Tuning a minibinder against SFRICE_038216

The starting design was a 93-residue minibinder set against SFRICE_038216, a protein from Obtectomera. All structures and binding effects here were predicted by computer, not measured in a lab.

Target sequence: MSMGGGYCLPSGDEFIFRDTYGGISLMFAANQTTKTLMPNTTFRVLEPASFSVSADRRFLLLAQNVRKIHTHSYLARYTVYDILTT

Starting binder: ESLEDFILKVAKLILSGNYEEARKTIKEEIKKGGYKRIYLLFIEDDEEEPGRVTIIPIISKSDEDDEEDEKEFRKIVEENKGKKTREFVVEAQ

The binder's second strand lay along the target's Y74 to D82, joined to it by backbone hydrogen bonds. Its first helix covered the target's F59, L61, Y78 and V80, while a loop and its third helix met the target's I69 to L75. Each mutant was built on the parent, meaning the best design at that point, and compared with it.

1. E68N+D69E. The binder's E68 had rested against target H70, and its D69 had hydrogen-bonded to target H70 and S73. Due to these changes, the predicted interaction was undermined, and the parent stayed. N68 only grazed the target, and E69 touched S73 without either hydrogen bond. Glutamate's extra carbon may have carried the carboxylate past its partners.

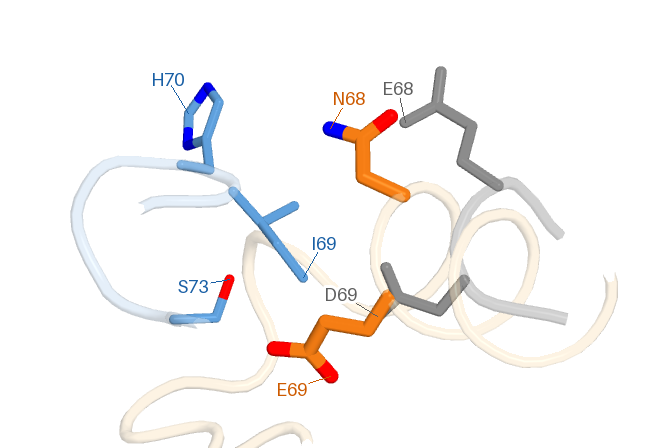
E68N+D69E near target I69, H70 and S73, with old side chains in gray, new ones in orange and target residues in blue. The close-ups each come from a single predicted structure, whose polar contacts are dashed; the text follows the consensus of the predictions, so the two can differ.

2. K9R+P57A. The binder's K9 had no lasting target contact, while its P57 touched target A76 and Y78 and made a backbone hydrogen bond with A76. This pair, compared with the parent, produced tighter predicted binding and was carried forward. R9 stayed clear of the target, A57 kept only the backbone bond, and the binder's E4 gained a hydrogen bond to target Y78. Proline fits poorly in many strands, so removing it may have eased the pairing, though neither change was tested alone.

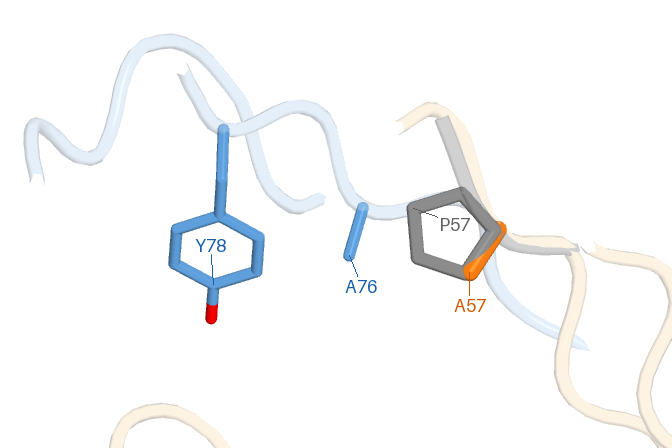
P57A beside target A76 and Y78.

3. E4Q+G51A+D69Y. The binder's E4 had touched target L61 and hydrogen-bonded to Y78, G51 had paired with the backbone of target D82, and D69 had bonded to target H70 and S73. When it came to this trio, modelled binding got worse, and it was dropped. Q4 bonded to target S50 instead of Y78, and A51 kept its backbone bond. Y69 reached target I69 and still bonded to S73, but not to H70. Either lost hydrogen bond could have mattered.

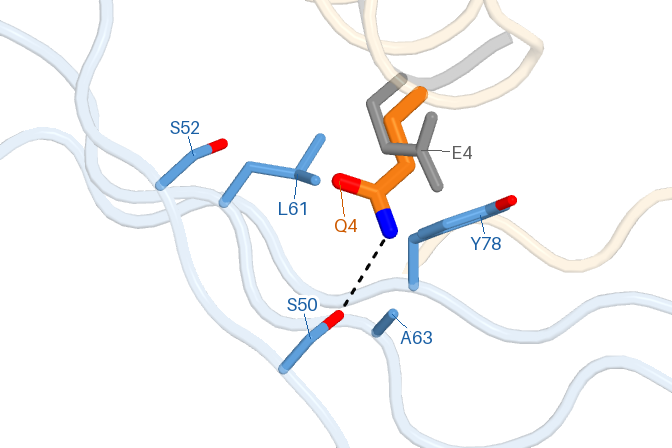
E4Q among target S50, S52, L61, A63 and Y78.

4. G51N+I55Y. The binder's G51 and I55 had held target D82 and Y78, respectively, through backbone bonds. Due to these changes, the computed interaction was weakened, so the parent remained. Both bonds survived, N51 added contact with target Y81, T85 and T86, and Y55 leaned against target Y78. The contacts did not explain the decline, though the loop may have needed glycine's flexibility.

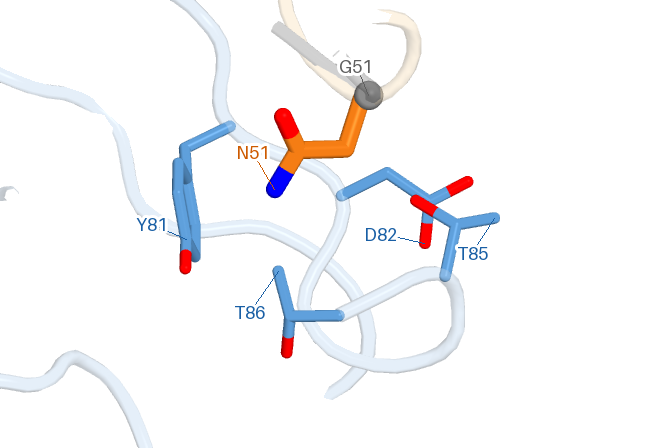
G51N near target Y81, D82, T85 and T86.

5. E49Q+R52H. The binder's E49 had hydrogen-bonded to target T42, and its R52 had lain against target L46 and T79. These changes produced about the same predicted binding as the parent and were not kept. Q49 let go of the target, and H52 moved to target Y81. Apparently neither original charge was essential.

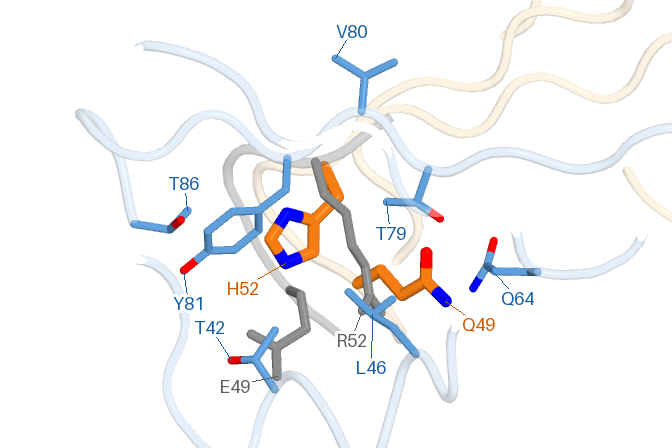
E49Q+R52H with target T42, L46, Q64, T79, V80, Y81 and T86.

6. R52I+I56R+E68V. The binder's R52 had touched target L46 and T79, I56 had touched target L75 and R77, and E68 had met target H70. With these three, predicted binding got better, and the mutant became the parent. I52 settled against target F59, V80 and D82 and made a backbone bond with V80. V68 stayed on H70, and the binder's S60 gained a hydrogen bond to target S73. R56 sat near the like charge of R77, so the more obvious source of the gain was strand-friendly isoleucine finding a hydrophobic patch, although that change was not isolated.

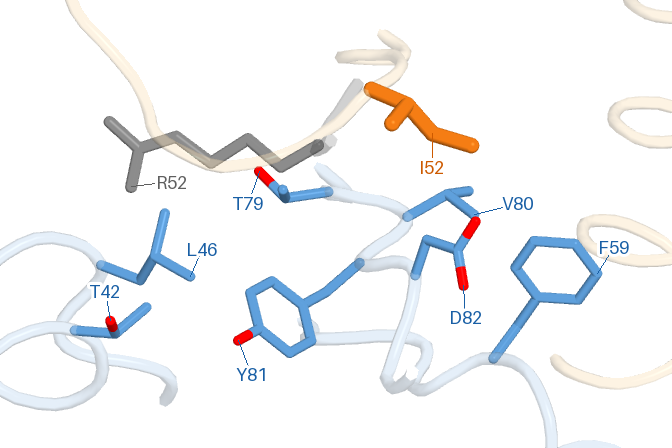
R52I with target T42, L46, F59, T79, V80, Y81 and D82.

7. I58F+S60R. The binder's I58 had rested on target I69, and its S60 had hydrogen-bonded to target S73. Due to this pair, the modelled interaction was badly undermined, and both were discarded. F58 shifted to target Y74, A76 and Y78, and R60 bonded to Y74. The backbone bonds from binder I59 to target Y74 and from binder K61 to target H72 vanished. The bulkier side chains seem to have pushed the strand out of register.

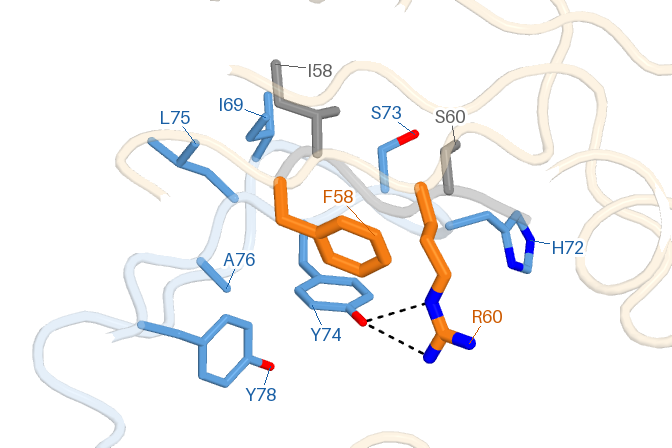
I58F+S60R along target I69, H72, S73, Y74, L75, A76 and Y78.

8. A57L+K61E. The binder's A57 and K61 had made backbone bonds with target A76 and H72, respectively. These changes, compared with the parent, produced far looser predicted binding and were set aside. Both bonds remained, L57 pressed on A76, and E61 touched target H72 and Y74, but the binder's S60 left target S73. Crowding at position 57 or the charge reversal at 61 might have outweighed the added contact.

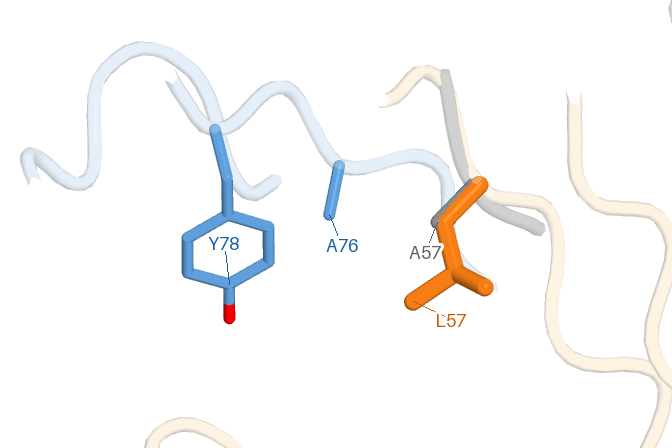
A57L beside target A76 and Y78.

9. V53I+D69E. The binder's V53 had paired with the backbone of target V80, and its D69 had hydrogen-bonded to target S73. Here, computed binding got much worse, and the parent stood. I53 kept its backbone bond, but E69 again touched S73 without bonding, and the binder's S60 lost hold of it too. That repeated the hint that aspartate's shorter reach suited this spot, though I53 may have shared the cost.

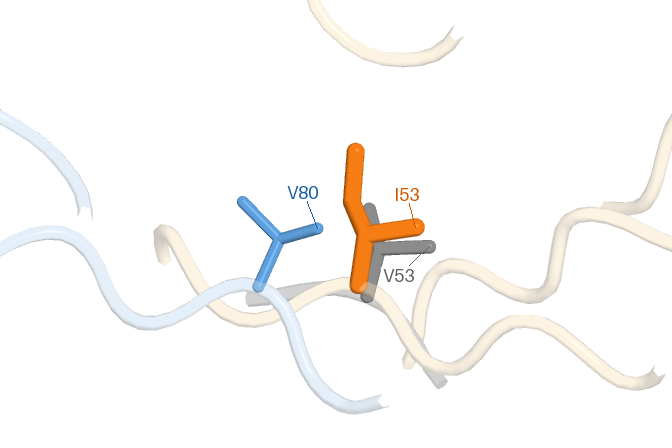
V53I next to target V80.

10. K12N+I58F+D65Q. The binder's K12 had formed a salt bridge with target D56 and lain against F59, while I58 and D65 had touched target I69 and H70, respectively. Due to these changes, the predicted interaction was severely weakened, and they were dropped. The mutant could not be placed reliably, so its contacts were unknown. Neutral asparagine cannot form a salt bridge, and F58 had already appeared in a poor mutant, making both plausible causes.

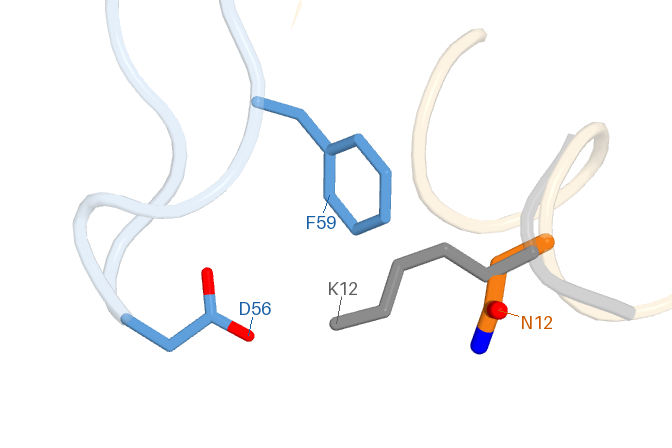
K12N near target D56 and F59, with the mutant laid onto the parent's pose.

11. L8Y+K12R. The binder's L8 had nestled among target S54, L61 and V80, near the salt bridge from binder K12 to target D56. This pair produced looser modelled binding than the parent and was not kept. Y8 touched S54, F59 and L61 but lost V80, and R12 made no lasting contact. Keeping the positive charge did not preserve the bridge, perhaps because the large tyrosine nudged the helix.

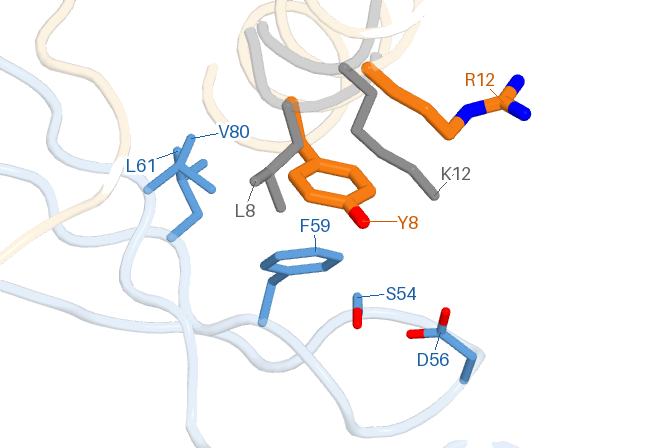
L8Y+K12R facing target S54, D56, F59, L61 and V80.

12. L8V+E72M. The binder's L8 had spanned target S54, L61 and V80, and its E72 had lain against target I69. When it came to these changes, predicted binding got far worse, leaving the parent in place. V8 reached only L61, and M72 merely brushed I69. Valine is hydrophobic but was probably too short to fill leucine's space.

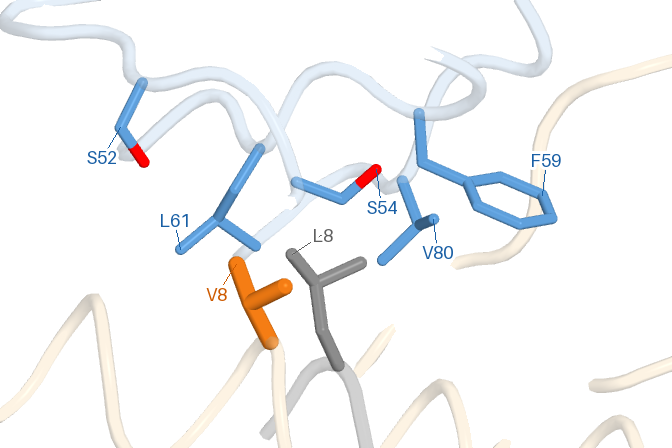
L8V with target S52, S54, F59, L61 and V80.

13. L8D+I59L. The binder's L8 had occupied that same patch, and its I59 had paired with the backbone of target Y74. Due to this pair, the computed interaction was greatly undermined, and it was discarded. L59 kept the backbone bond, while D8 hardly reached target S54 and L61. A short, charged side chain facing a largely hydrophobic surface was the likelier problem.

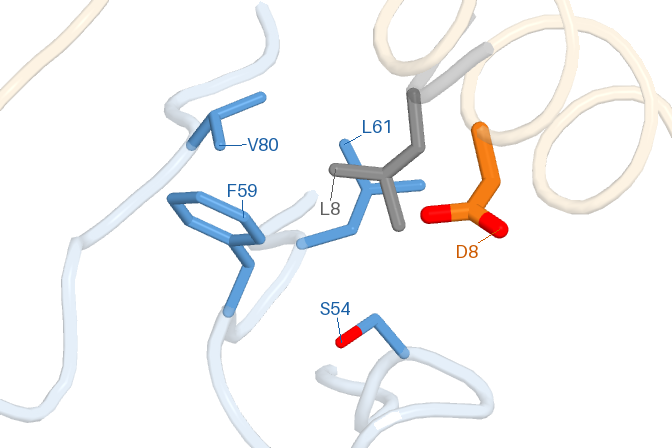
L8D facing target S54, F59, L61 and V80.

14. A11D+E72D. The binder's A11 had just grazed target V80, and its E72 had touched target I69. These changes, compared with the parent, produced much looser predicted binding and went no further. D11 pressed against V80, and D72 traded I69 for a hydrogen bond to target H70. Stripping water from a carboxylate to set it against valine is costly, which may have outweighed the new bond.

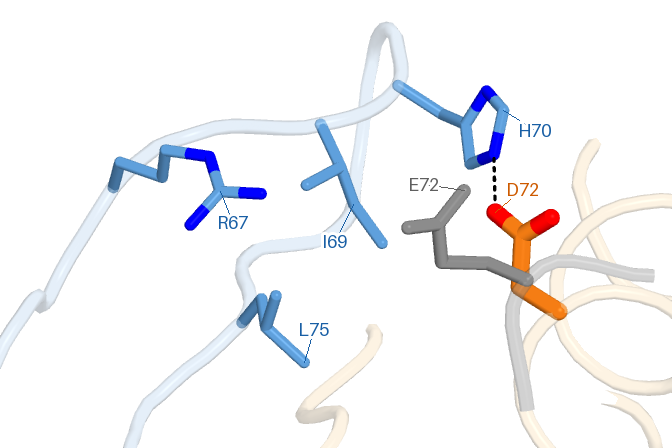
E72D near target R67, I69, H70 and L75.

15. R56F+S60W. The binder's R56 had lain against target R77, and its S60 had hydrogen-bonded to target S73. With these two aromatics, modelled binding got far worse, so the parent stayed. F56 kept contact with R77 without the like charge, and W60 touched S73 but made no bond. As with arginine earlier, a large residue at position 60 may have been hard to accommodate.

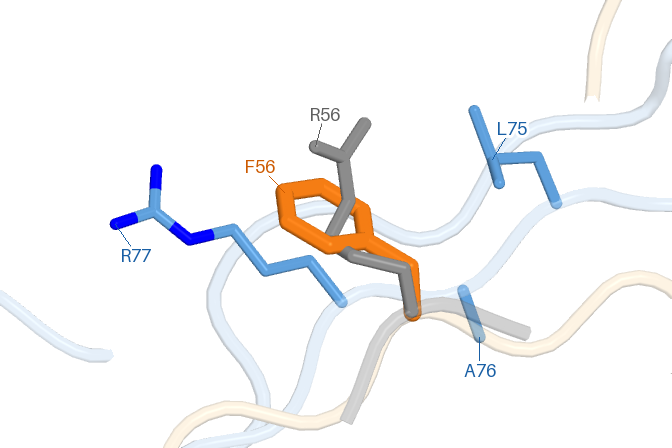
R56F beside target L75, A76 and R77.

16. T54V+V68K. The binder's T54 had touched target R77, and its V68 had touched target H70. Due to these changes, the predicted interaction was reinforced, and the mutant became the parent. Both new residues kept the same partners. Elsewhere, binder D5 bonded to target S52, binder L8 reached target V53, and binder P50 met target Y81. Valine may have steadied the strand, and lysine the acid-rich helix. The bond from binder S60 to target S73 disappeared, so its loss alone was unlikely to explain the earlier declines.

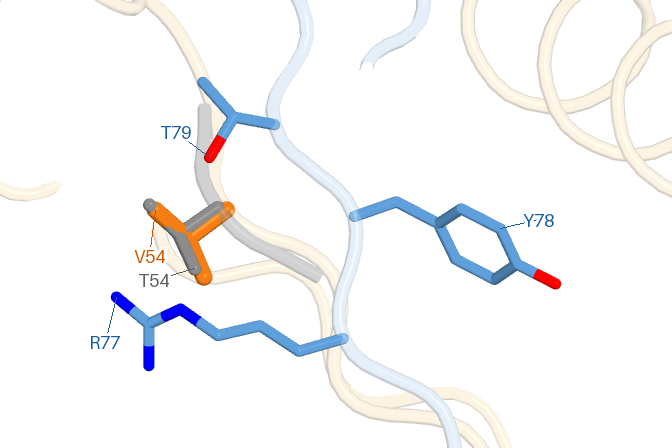
T54V beside target R77, Y78 and T79.

17. R56I+K61G. The binder's R56 had still sat near target R77, and its K61 had paired with the backbone of target H72. This pair, compared with the parent, produced looser predicted binding and was dropped. I56 touched target L75 and R77, and G61 kept the backbone bond, but the binder's D5 and L8 lost their newest contacts. Glycine may have loosened the loop, and removing the like charge brought no net benefit in this pairing.

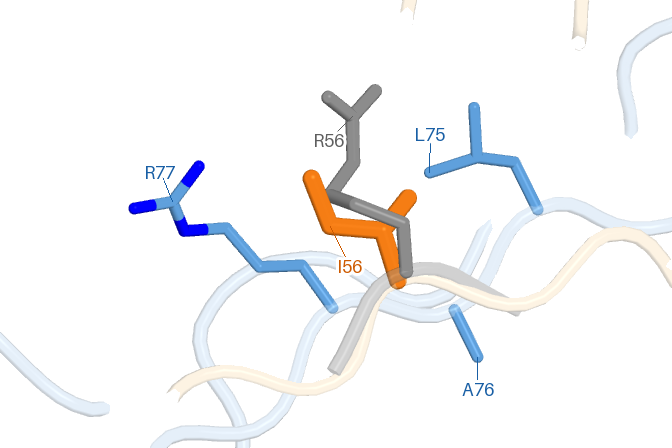
R56I beside target L75, A76 and R77.

The best design was mutant 16, which differed from the start by K9R+R52I+T54V+I56R+P57A+E68K. Its predicted binding was far better than the starting design's, and its interface was modelled with confidence.

Final binder: ESLEDFILRVAKLILSGNYEEARKTIKEEIKKGGYKRIYLLFIEDDEEEPGIVVIRAIISKSDEDDEKDEKEFRKIVEENKGKKTREFVVEAQ

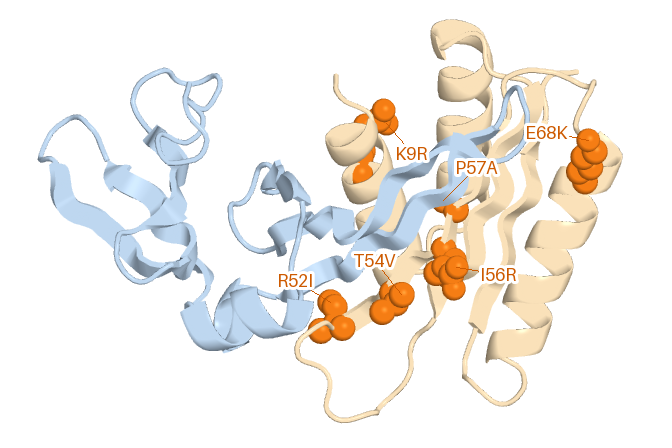
The final complex, with the target in pale blue, the binder in pale orange and side chains that differ from the start as orange spheres.

Because changes always came in groups, the advice for single positions is inferred. The predictions favored a binder strand held in register with target H72, Y74, A76, Y78 and V80. Along it, they favored isoleucine at binder 52 and 58, valine at 53 and 54, and small residues at 57 and 60. Arginine at binder 56 was tolerated despite target R77.

On the first helix, they favored leucine at binder 8 against target S54 and L61, with lysine at 12 bridging to target D56. At the other end, they favored aspartate at binder 69 for hydrogen bonds to target H70 and S73, while 68 accepted valine or lysine. The things to avoid were acids at binder 8 or 11, a larger or smaller residue in place of L8, and added bulk at 57, 58 or 60, even where it offered more contact.